User: The target is a type II toxin-antitoxin system RelE/ParE family toxin: MFLVIRISWEEIAQTDREQIYLYFFERAGLLLADTMDTKFSEMAELLKVSPYAGIKARNSPDERYRKLVVPHFPFIMLYRYDEDIENIKILRILHISLSPSACEGLFLYIDVVTVWTFLF

The starting antibody Fv, numbered sequentially along each chain, is: VH: EVQLVQSGAEVKKPGSSVKVSCKASGGTFNKYSFSWVRQAPGQGLEWMGAIIPKYGTANYAQKFQGRVTITADESTSTAYMELSSLRSEDTAVYYCARSRQYQIYFEYWGQGTLVTVSS VL: NFMLTQPHSVSESPGKTVTISCTRSSGDNGQLIVQWYQQRPGSAPTTVIYENDERPSGVPDRFSGSIDSSSNSASLTISGLKTEDEADYYCQSYDYSTNHIVFGGGTKLTVL

Predicted starting complex, target first:
Amino acid sequence: MFLVIRISWEEIAQTDREQIYLYFFERAGLLLADTMDTKFSEMAELLKVSPYAGIKARNSPDERYRKLVVPHFPFIMLYRYDEDIENIKILRILHISLSPSACEGLFLYIDVVTVWTFLF
Amino acid sequence: EVQLVQSGAEVKKPGSSVKVSCKASGGTFNKYSFSWVRQAPGQGLEWMGAIIPKYGTANYAQKFQGRVTITADESTSTAYMELSSLRSEDTAVYYCARSRQYQIYFEYWGQGTLVTVSS
Amino acid sequence: NFMLTQPHSVSESPGKTVTISCTRSSGDNGQLIVQWYQQRPGSAPTTVIYENDERPSGVPDRFSGSIDSSSNSASLTISGLKTEDEADYYCQSYDYSTNHIVFGGGTKLTVL
Repeated sequence: MFLVIRISWEEIAQTDREQIYLYFFERAGLLLADTMDTKFSEMAELLKVSPYAGIKARNSPDERYRKLVVPHFPFIMLYRYDEDIENIKILRILHISLSPSACEGLFLYIDVVTVWTFLF
Repeated sequence: EVQLVQSGAEVKKPGSSVKVSCKASGGTFNKYSFSWVRQAPGQGLEWMGAIIPKYGTANYAQKFQGRVTITADESTSTAYMELSSLRSEDTAVYYCARSRQYQIYFEYWGQGTLVTVSS
Repeated sequence: NFMLTQPHSVSESPGKTVTISCTRSSGDNGQLIVQWYQQRPGSAPTTVIYENDERPSGVPDRFSGSIDSSSNSASLTISGLKTEDEADYYCQSYDYSTNHIVFGGGTKLTVL
């Protein structure tokens, strides 16, 4: 039995995920909200076997911080890959229209509720 | 300093096998994966397969499945590629290339090993 | 596996700018991530661009890379062309469904 890369979600990322679900449920209904939320789970599972499926986040503290564009939806998943301990932490789910500076600046402790309120 | 040093050129007859070595220096051997890429004269680069030495798992391009074996020896920091049932169209320069484990691109390349298959 | 298509050759004069294209064969729904390798005659390849637009240490900033998602393609741009840039250039990507490395067919750059 092989231990594969472990994945966990920051509390803030879970909040991002819940806010996205609510937004799309209210505006487009259950099917789209469920499909999108399932896609986030699928992308997280992809990272467990392909941690370099995202590219490095610019202006981040170091090379461990990466961003993954979610196919068919306007979202980026920000994550950190700790190669030495084979661990991934999902940090945020952000709308792709955020400037690269704003996305990367979220490593500087921008409140997740403020960001989503601004974008939605 | 990272170096990938490959074994010397070989001349082989059709139907035989060749085993090329790639000795890696720089870094911890088991933190990397090693690919083998060949290039026939005047042709492009062709990926043959890769190994993740930490897990001993190898993955082969479909074209070479059944003829290629890629292995690694941590104690000597060396990756190997063996190609069997050689044909004249297997005449090529064979490169090893290194990436960090799970990376999808190569950071370093070996110098290449010419394998000539002729009667 | 998908295919990566490159022009067979390109040429341009010293001091000018050249762009080499790399087009993925499927309208794949995943992010296209492309690397570029330079191979001078008689030499092993070297990496000039990785992760679409990153340059390894020692690669001059006149080498740049870009992605056009709408056309499912990547471009390598070399500005201020020098005669030493004359080489073969290969794009490379990854097929997550097979876990295979995929190379383009290569482009011969001639600096006239």

Model: Every structure and outcome here is predicted, with no measurements involved.

User: What affinity change is expected for VH Q101A/VL E54D?

Model: None to speak of, so the starting design remains the template. VH Ala101 gives up glutamine's hydrogen bond to target Glu86, suggesting that bond is dispensable. VL Asp54, shorter but still acidic, keeps the salt bridge to target Arg58.

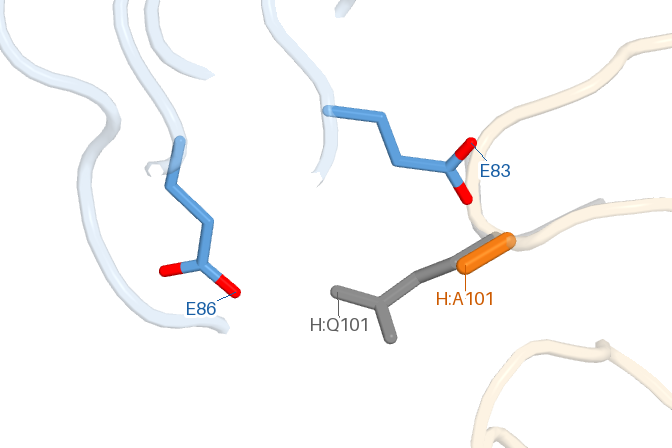
VH Q101A near target Glu83 and Glu86, with the old side chain gray, the new one orange and target residues blue. The close-ups each come from a single predicted structure, whose polar contacts are dashed; the text counts only contacts that most of the models share.

User: What would you anticipate from VH Y102K/VL E51D/VL D53G?

Model: A large predicted decline, so the template stays. In it, VH Tyr102 rests against target Ile5, Pro51 and Tyr52, while VL Glu51 and Asp53 form salt bridges with target Arg66 and Arg58, respectively. The mutant cannot be placed reliably, leaving its contacts and each mutation's share unknown.

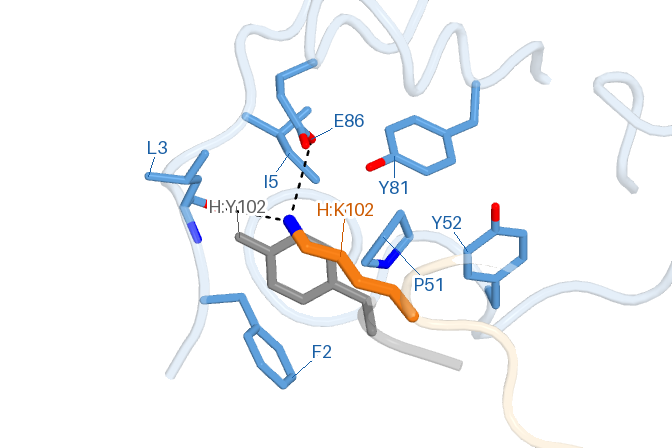
VH Y102K with target Phe2, Leu3, Ile5, Pro51 and Tyr52.

User: Is VH Q103M/VL Q31Y/VL E51D a gain or a loss?

Model: A large predicted loss, and it is discarded. The template's VH Gln103 touches target Tyr52, and VL Gln31 touches target Val69. No trustworthy complex emerges for the mutant. VL E51D recurs, hinting that aspartate is too short to reach target Arg66, though it is not tested alone.

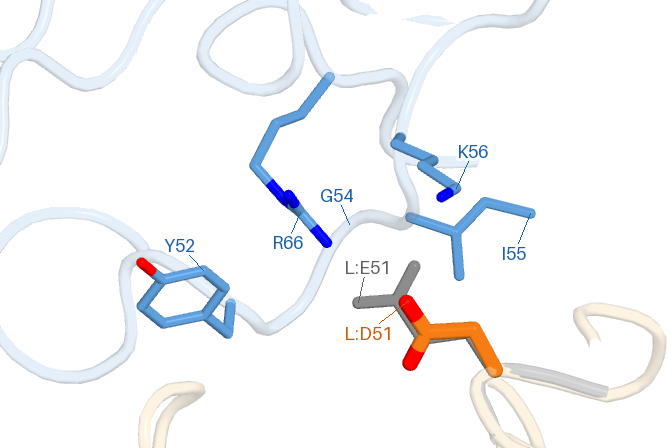
VL E51D, overlaid on the template's pose, with target Ile55, Lys56 and Arg66.

User: Is binding stronger or weaker with VL G30L?

Model: Stronger, by prediction, and this becomes the template. Glycine only grazes target Pro71, whereas leucine in this CDR-L1 position nestles against target Leu46 and Pro71. Covering that nonpolar patch probably explains the gain.

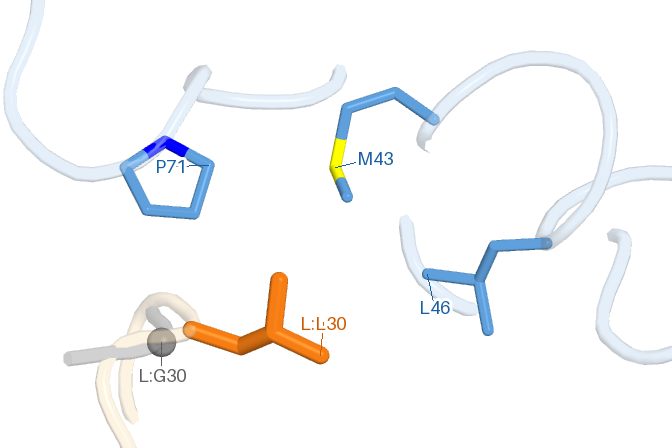
VL G30L with target Met43, Leu46 and Pro71.

User: Is VH Y102D/VL L30V/VL E51K harmful or helpful?

Model: Very harmful, the prediction suggests, so it is dropped. Its binding arrangement is uncertain, but each mutation could hurt: VH Asp102 brings charge to the tyrosine's packing site, VL Val30 has less reach toward target Leu46, and VL Lys51 could repel target Arg66.

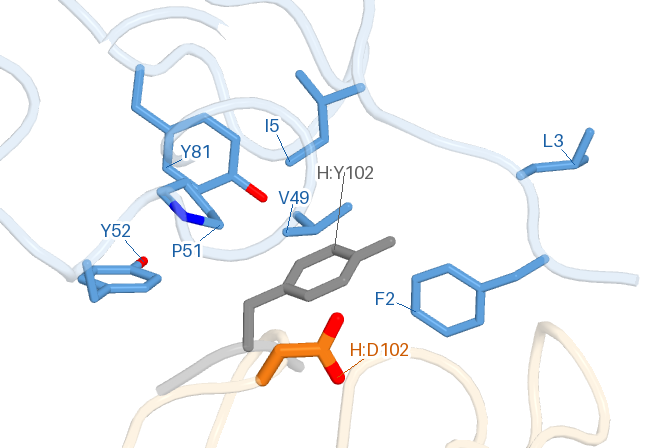
VH Y102D, overlaid on the template's pose, with target Ile5, Pro51 and Tyr52.

User: How is affinity expected to change with VH T57F/VL E51V?

Model: A large decrease is expected, and the template stands. VH Thr57 scarcely meets target Met1, while VL Glu51 contacts target Ile55 and pairs with target Arg66. The mutant has no dependable placement. Valine's inability to form that salt bridge is a likely cause, although the bulky phenylalanine may contribute.

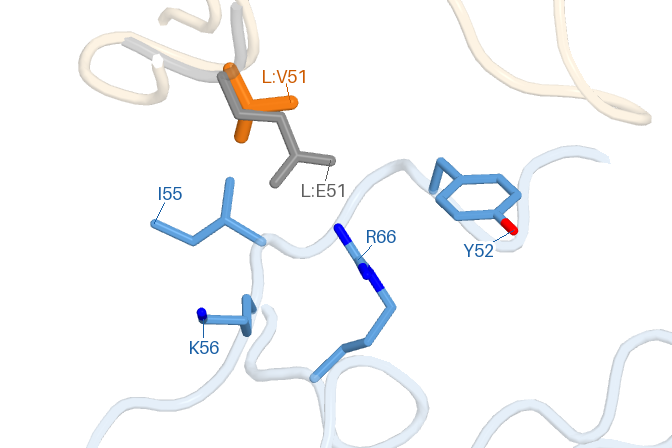
VL E51V, overlaid on the template's pose, with target Ile55, Lys56 and Arg66.

User: What outcome would you anticipate for VH Y55H/Q101A?

Model: A predicted improvement, and both mutations enter the template. Like tyrosine, VH His55 lies against target Leu3 and hydrogen-bonds to target Glu86. VH residue 101 makes only glancing contact before and after. These similar contacts do not explain the gain.

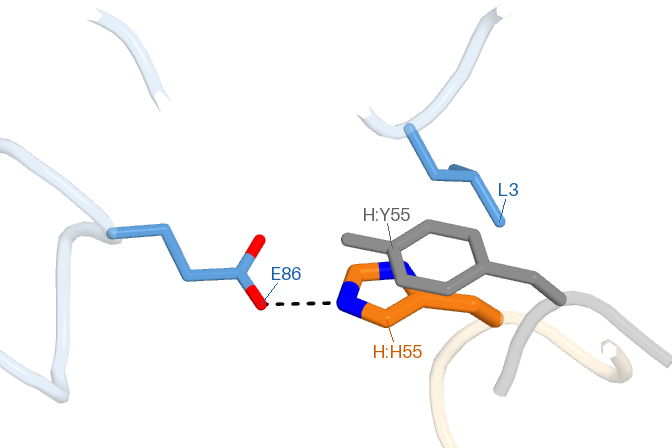
VH Y55H with target Leu3 and Glu86.

User: Is VL N29D/Y94E/H100N a gain or a loss?

Model: A predicted gain, and all three carry forward. VL Asn29 only skims target Pro71 and His72; aspartate settles against both and hydrogen-bonds to the histidine. VL residue 94 still just brushes target Ser50, and VL residue 100 still lacks a lasting contact.

Elsewhere, VH Ile52, Asn59 and Tyr102 gain packing with target Phe2, while VL Gln31 leaves target Val69 and VL Glu51 loses a hydrogen bond to the target's Lys56 backbone. VL Asp29 plausibly contributes, but its effect is not isolated.

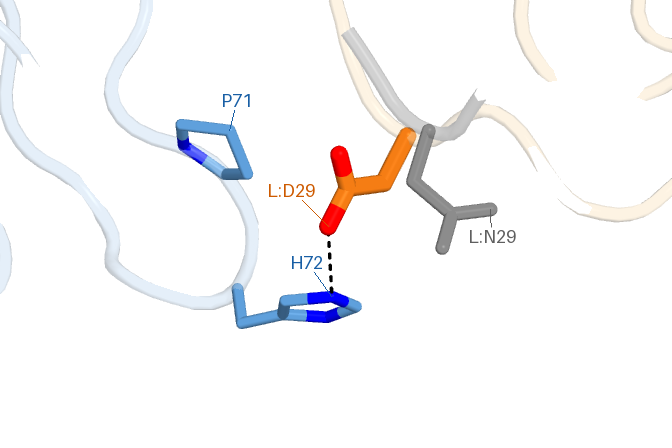
VL N29D with target Pro71 and His72.

User: Stronger or weaker with VH Q103N?

Model: Neither; predicted binding is about equal, so the template is unchanged. The shorter amide still lies against target Tyr52. The three VH contacts just gained with target Phe2 disappear, while VL Gln31 picks up target Ile55.

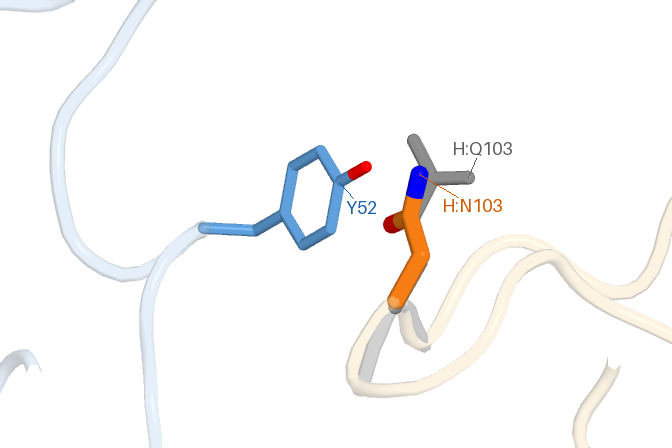
VH Q103N with target Tyr52.

User: Is VH Q103N/VH I104P/VL E54D harmful or helpful?

Model: Helpful, as modelled, making this the template. VH Asn103 retains contact with target Tyr52, and VL Asp54 retains the template's salt bridge to target Lys56. VH Pro104 grazes target Tyr52, where isoleucine had no stable contact, and VL Tyr96 gains a hydrogen bond to that target residue's backbone. Since the other two mutations appeared in neutral mutants, proline may help by shaping CDR-H3, but it is not tested alone.

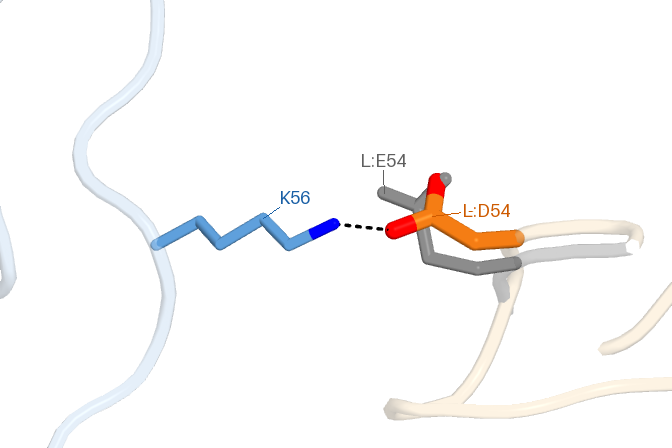
VL E54D with target Lys56.

User: What is the expected affinity change for VH I52W/VH N103L/VL N99T?

Model: A predicted decrease, so none is kept. VH Trp52 trades isoleucine's contact with target Phe2 for target Leu3 and Glu86, VH Leu103 stays against target Tyr52, and VL Thr99 loses asparagine's hydrogen bond to target Ser50. VL Tyr96 gains target Leu46 but loses its backbone bond, and VH Arg100 loses packing with target Glu83. The losses apparently outweigh the additions.

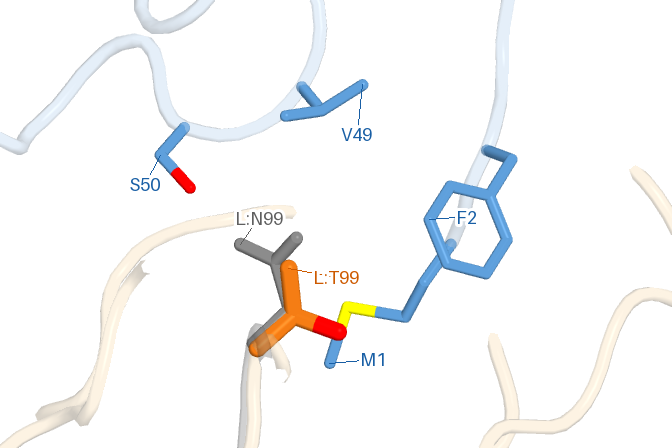
VL N99T with target Met1, Phe2, Val49 and Ser50.

User: What would you anticipate with VH T28I/VH A101P/VL N99L?

Model: Essentially no predicted change, and the template holds. VH residue 28 still makes no consistent contact, and VH residue 101 remains marginal. VL Leu99 exchanges the hydrogen bond to target Ser50 for packing against target Val49, while VL Glu94 bonds to that serine instead. This may compensate, even with VL Tyr96's backbone bond gone.

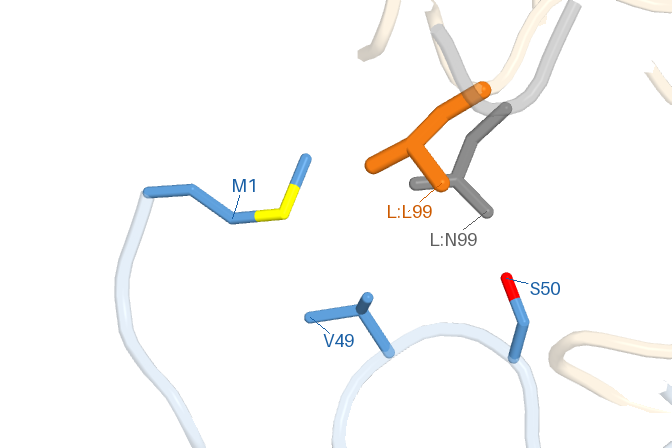
VL N99L with target Met1, Val49 and Ser50.

User: Is VL D54E/N99D a gain or a loss?

Model: A predicted loss, so it is set aside. Either acid at VL position 54 pairs with target Lys56, but VL Asp99 loses the hydrogen bond to target Ser50. A charge left without that partner may be the cost, though the two mutations are not separated.

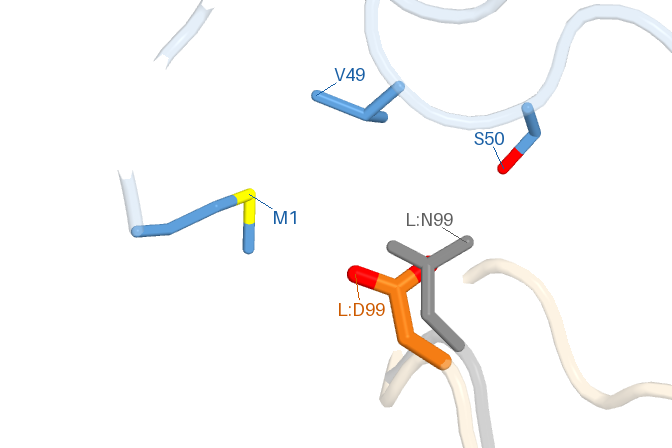
VL N99D with target Met1, Val49 and Ser50.

User: Does VH A101K make binding stronger or weaker?

Model: About equal in the prediction, so alanine stays. It only brushes target Tyr52 and Tyr81, whereas lysine forms a salt bridge with target Glu86. The cost of ordering a flexible side chain and displacing its water may cancel that attraction.

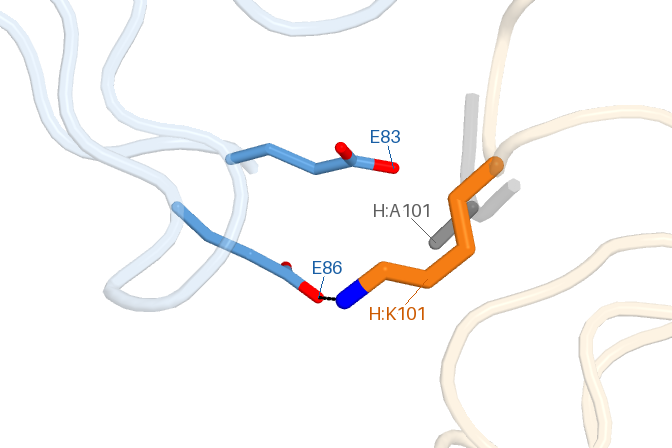
VH A101K with target Glu83 and Glu86.

User: Is VH A58M/VL D29I/VL E51Q harmful or helpful?

Model: Very harmful, by prediction, and it is not adopted. No reliable complex is available to inspect. VH Ala58 bonds to target Met1 through its backbone, which methionine could also do. However, VL Ile29 cannot reproduce aspartate's hydrogen bonding near target His72, and neutral VL Gln51 cannot form glutamate's salt bridges with target Lys56 and Arg66.

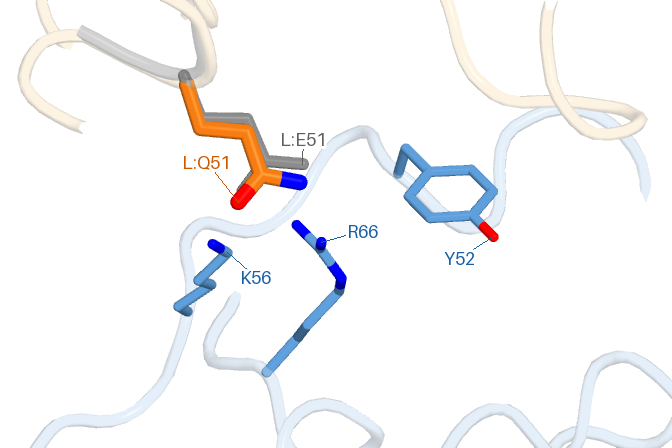
VL E51Q, overlaid on the template's pose, with target Tyr52, Lys56 and Arg66.

User: What affinity change is expected from VH R100N/VH Y102I/VL D54A?

Model: A large predicted decrease, so the template remains. The mutations remove the charges pairing VH Arg100 with target Glu83 and VL Asp54 with target Lys56. They also remove VH Tyr102's ring and its hydrogen bond to the target's Leu3 backbone. Any of these could matter, and the mutant's own contacts are too uncertain to read.

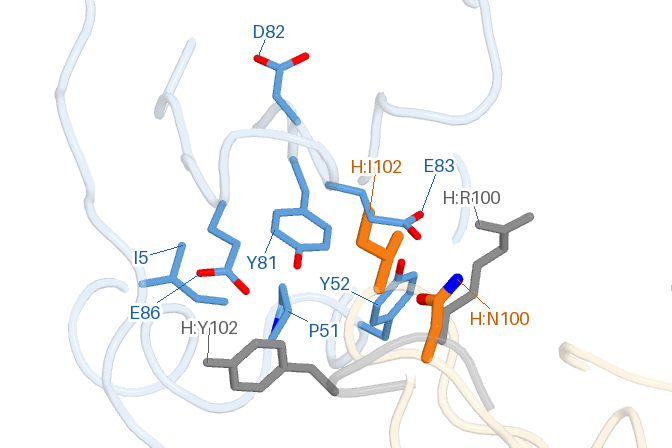
VH R100N/Y102I, overlaid on the template's pose, with target Ile5, Pro51, Tyr52 and Glu83.

User: What would you anticipate for VH A58T/VL D54Y/VL N99G?

Model: Essentially no predicted change, leaving the template in place. VH Thr58 loses the backbone bond to target Met1, VL Gly99 the bond to target Ser50, and VL Tyr96 the bond to target Tyr52. VL Tyr54 replaces a salt bridge with packing against target Lys56 and Arg58 and a hydrogen bond to the latter. Together with new packing of VH His55 against target Glu86, this may offset the losses.

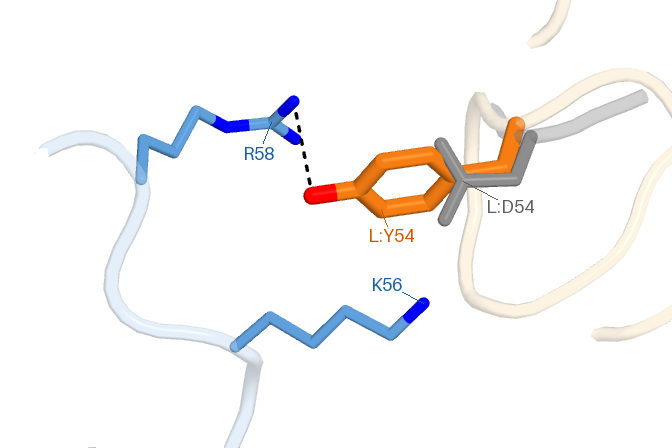
VL D54Y with target Lys56 and Arg58.

User: Which design is best overall?

Model: The current template, carrying VH Y55H/Q101A/Q103N/I104P and VL N29D/G30L/E54D/Y94E/H100N. It is predicted to bind far better than the starting design, with a confidently modelled interface.

Its sequence is: VH: EVQLVQSGAEVKKPGSSVKVSCKASGGTFNKYSFSWVRQAPGQGLEWMGAIIPKHGTANYAQKFQGRVTITADESTSTAYMELSSLRSEDTAVYYCARSRAYNPYFEYWGQGTLVTVSS VL: NFMLTQPHSVSESPGKTVTISCTRSSGDDLQLIVQWYQQRPGSAPTTVIYENDDRPSGVPDRFSGSIDSSSNSASLTISGLKTEDEADYYCQSEDYSTNNIVFGGGTKLTVL

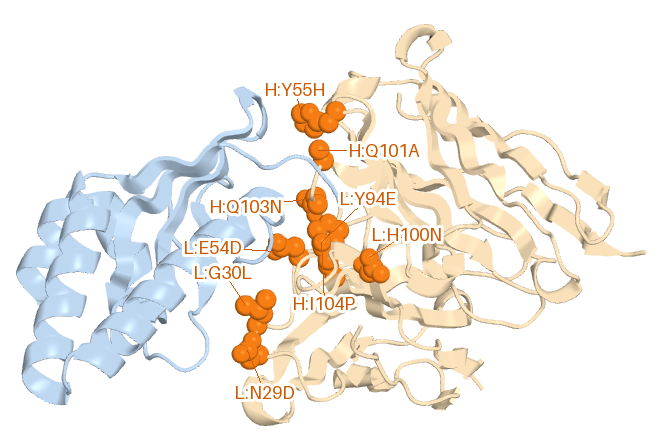
The final complex, with the target pale blue, the binder pale orange and side chains that differ from the start as orange spheres.

User: What does this target want from a binder?

Model: The predictions favor tyrosine at VH position 102, against target Phe2, Ile5, Pro51 and Tyr52, and glutamate at VL position 51, paired with target Lys56 and Arg66. Every mutant replacing either fares far worse, though always alongside other mutations.

The clearest single gain is hydrophobic VL Leu30 against target Leu46 and Pro71. The favored design also has hydrogen-bonding side chains: VL Asp29 for target His72, VH His55 for target Glu86, VL Tyr96 for the target's Tyr52 backbone and VL Asn99 for target Ser50. VH Arg100 supplies a positive charge for target Glu83.

VH position 101 and VL position 54 tolerate several side chains, and an extra salt bridge need not help. The predictions argue against removing the VH Tyr102 ring, against shortening VL Glu51 or changing its charge, and, more tentatively, against losing the hydrogen bond to target Ser50 without compensating contacts.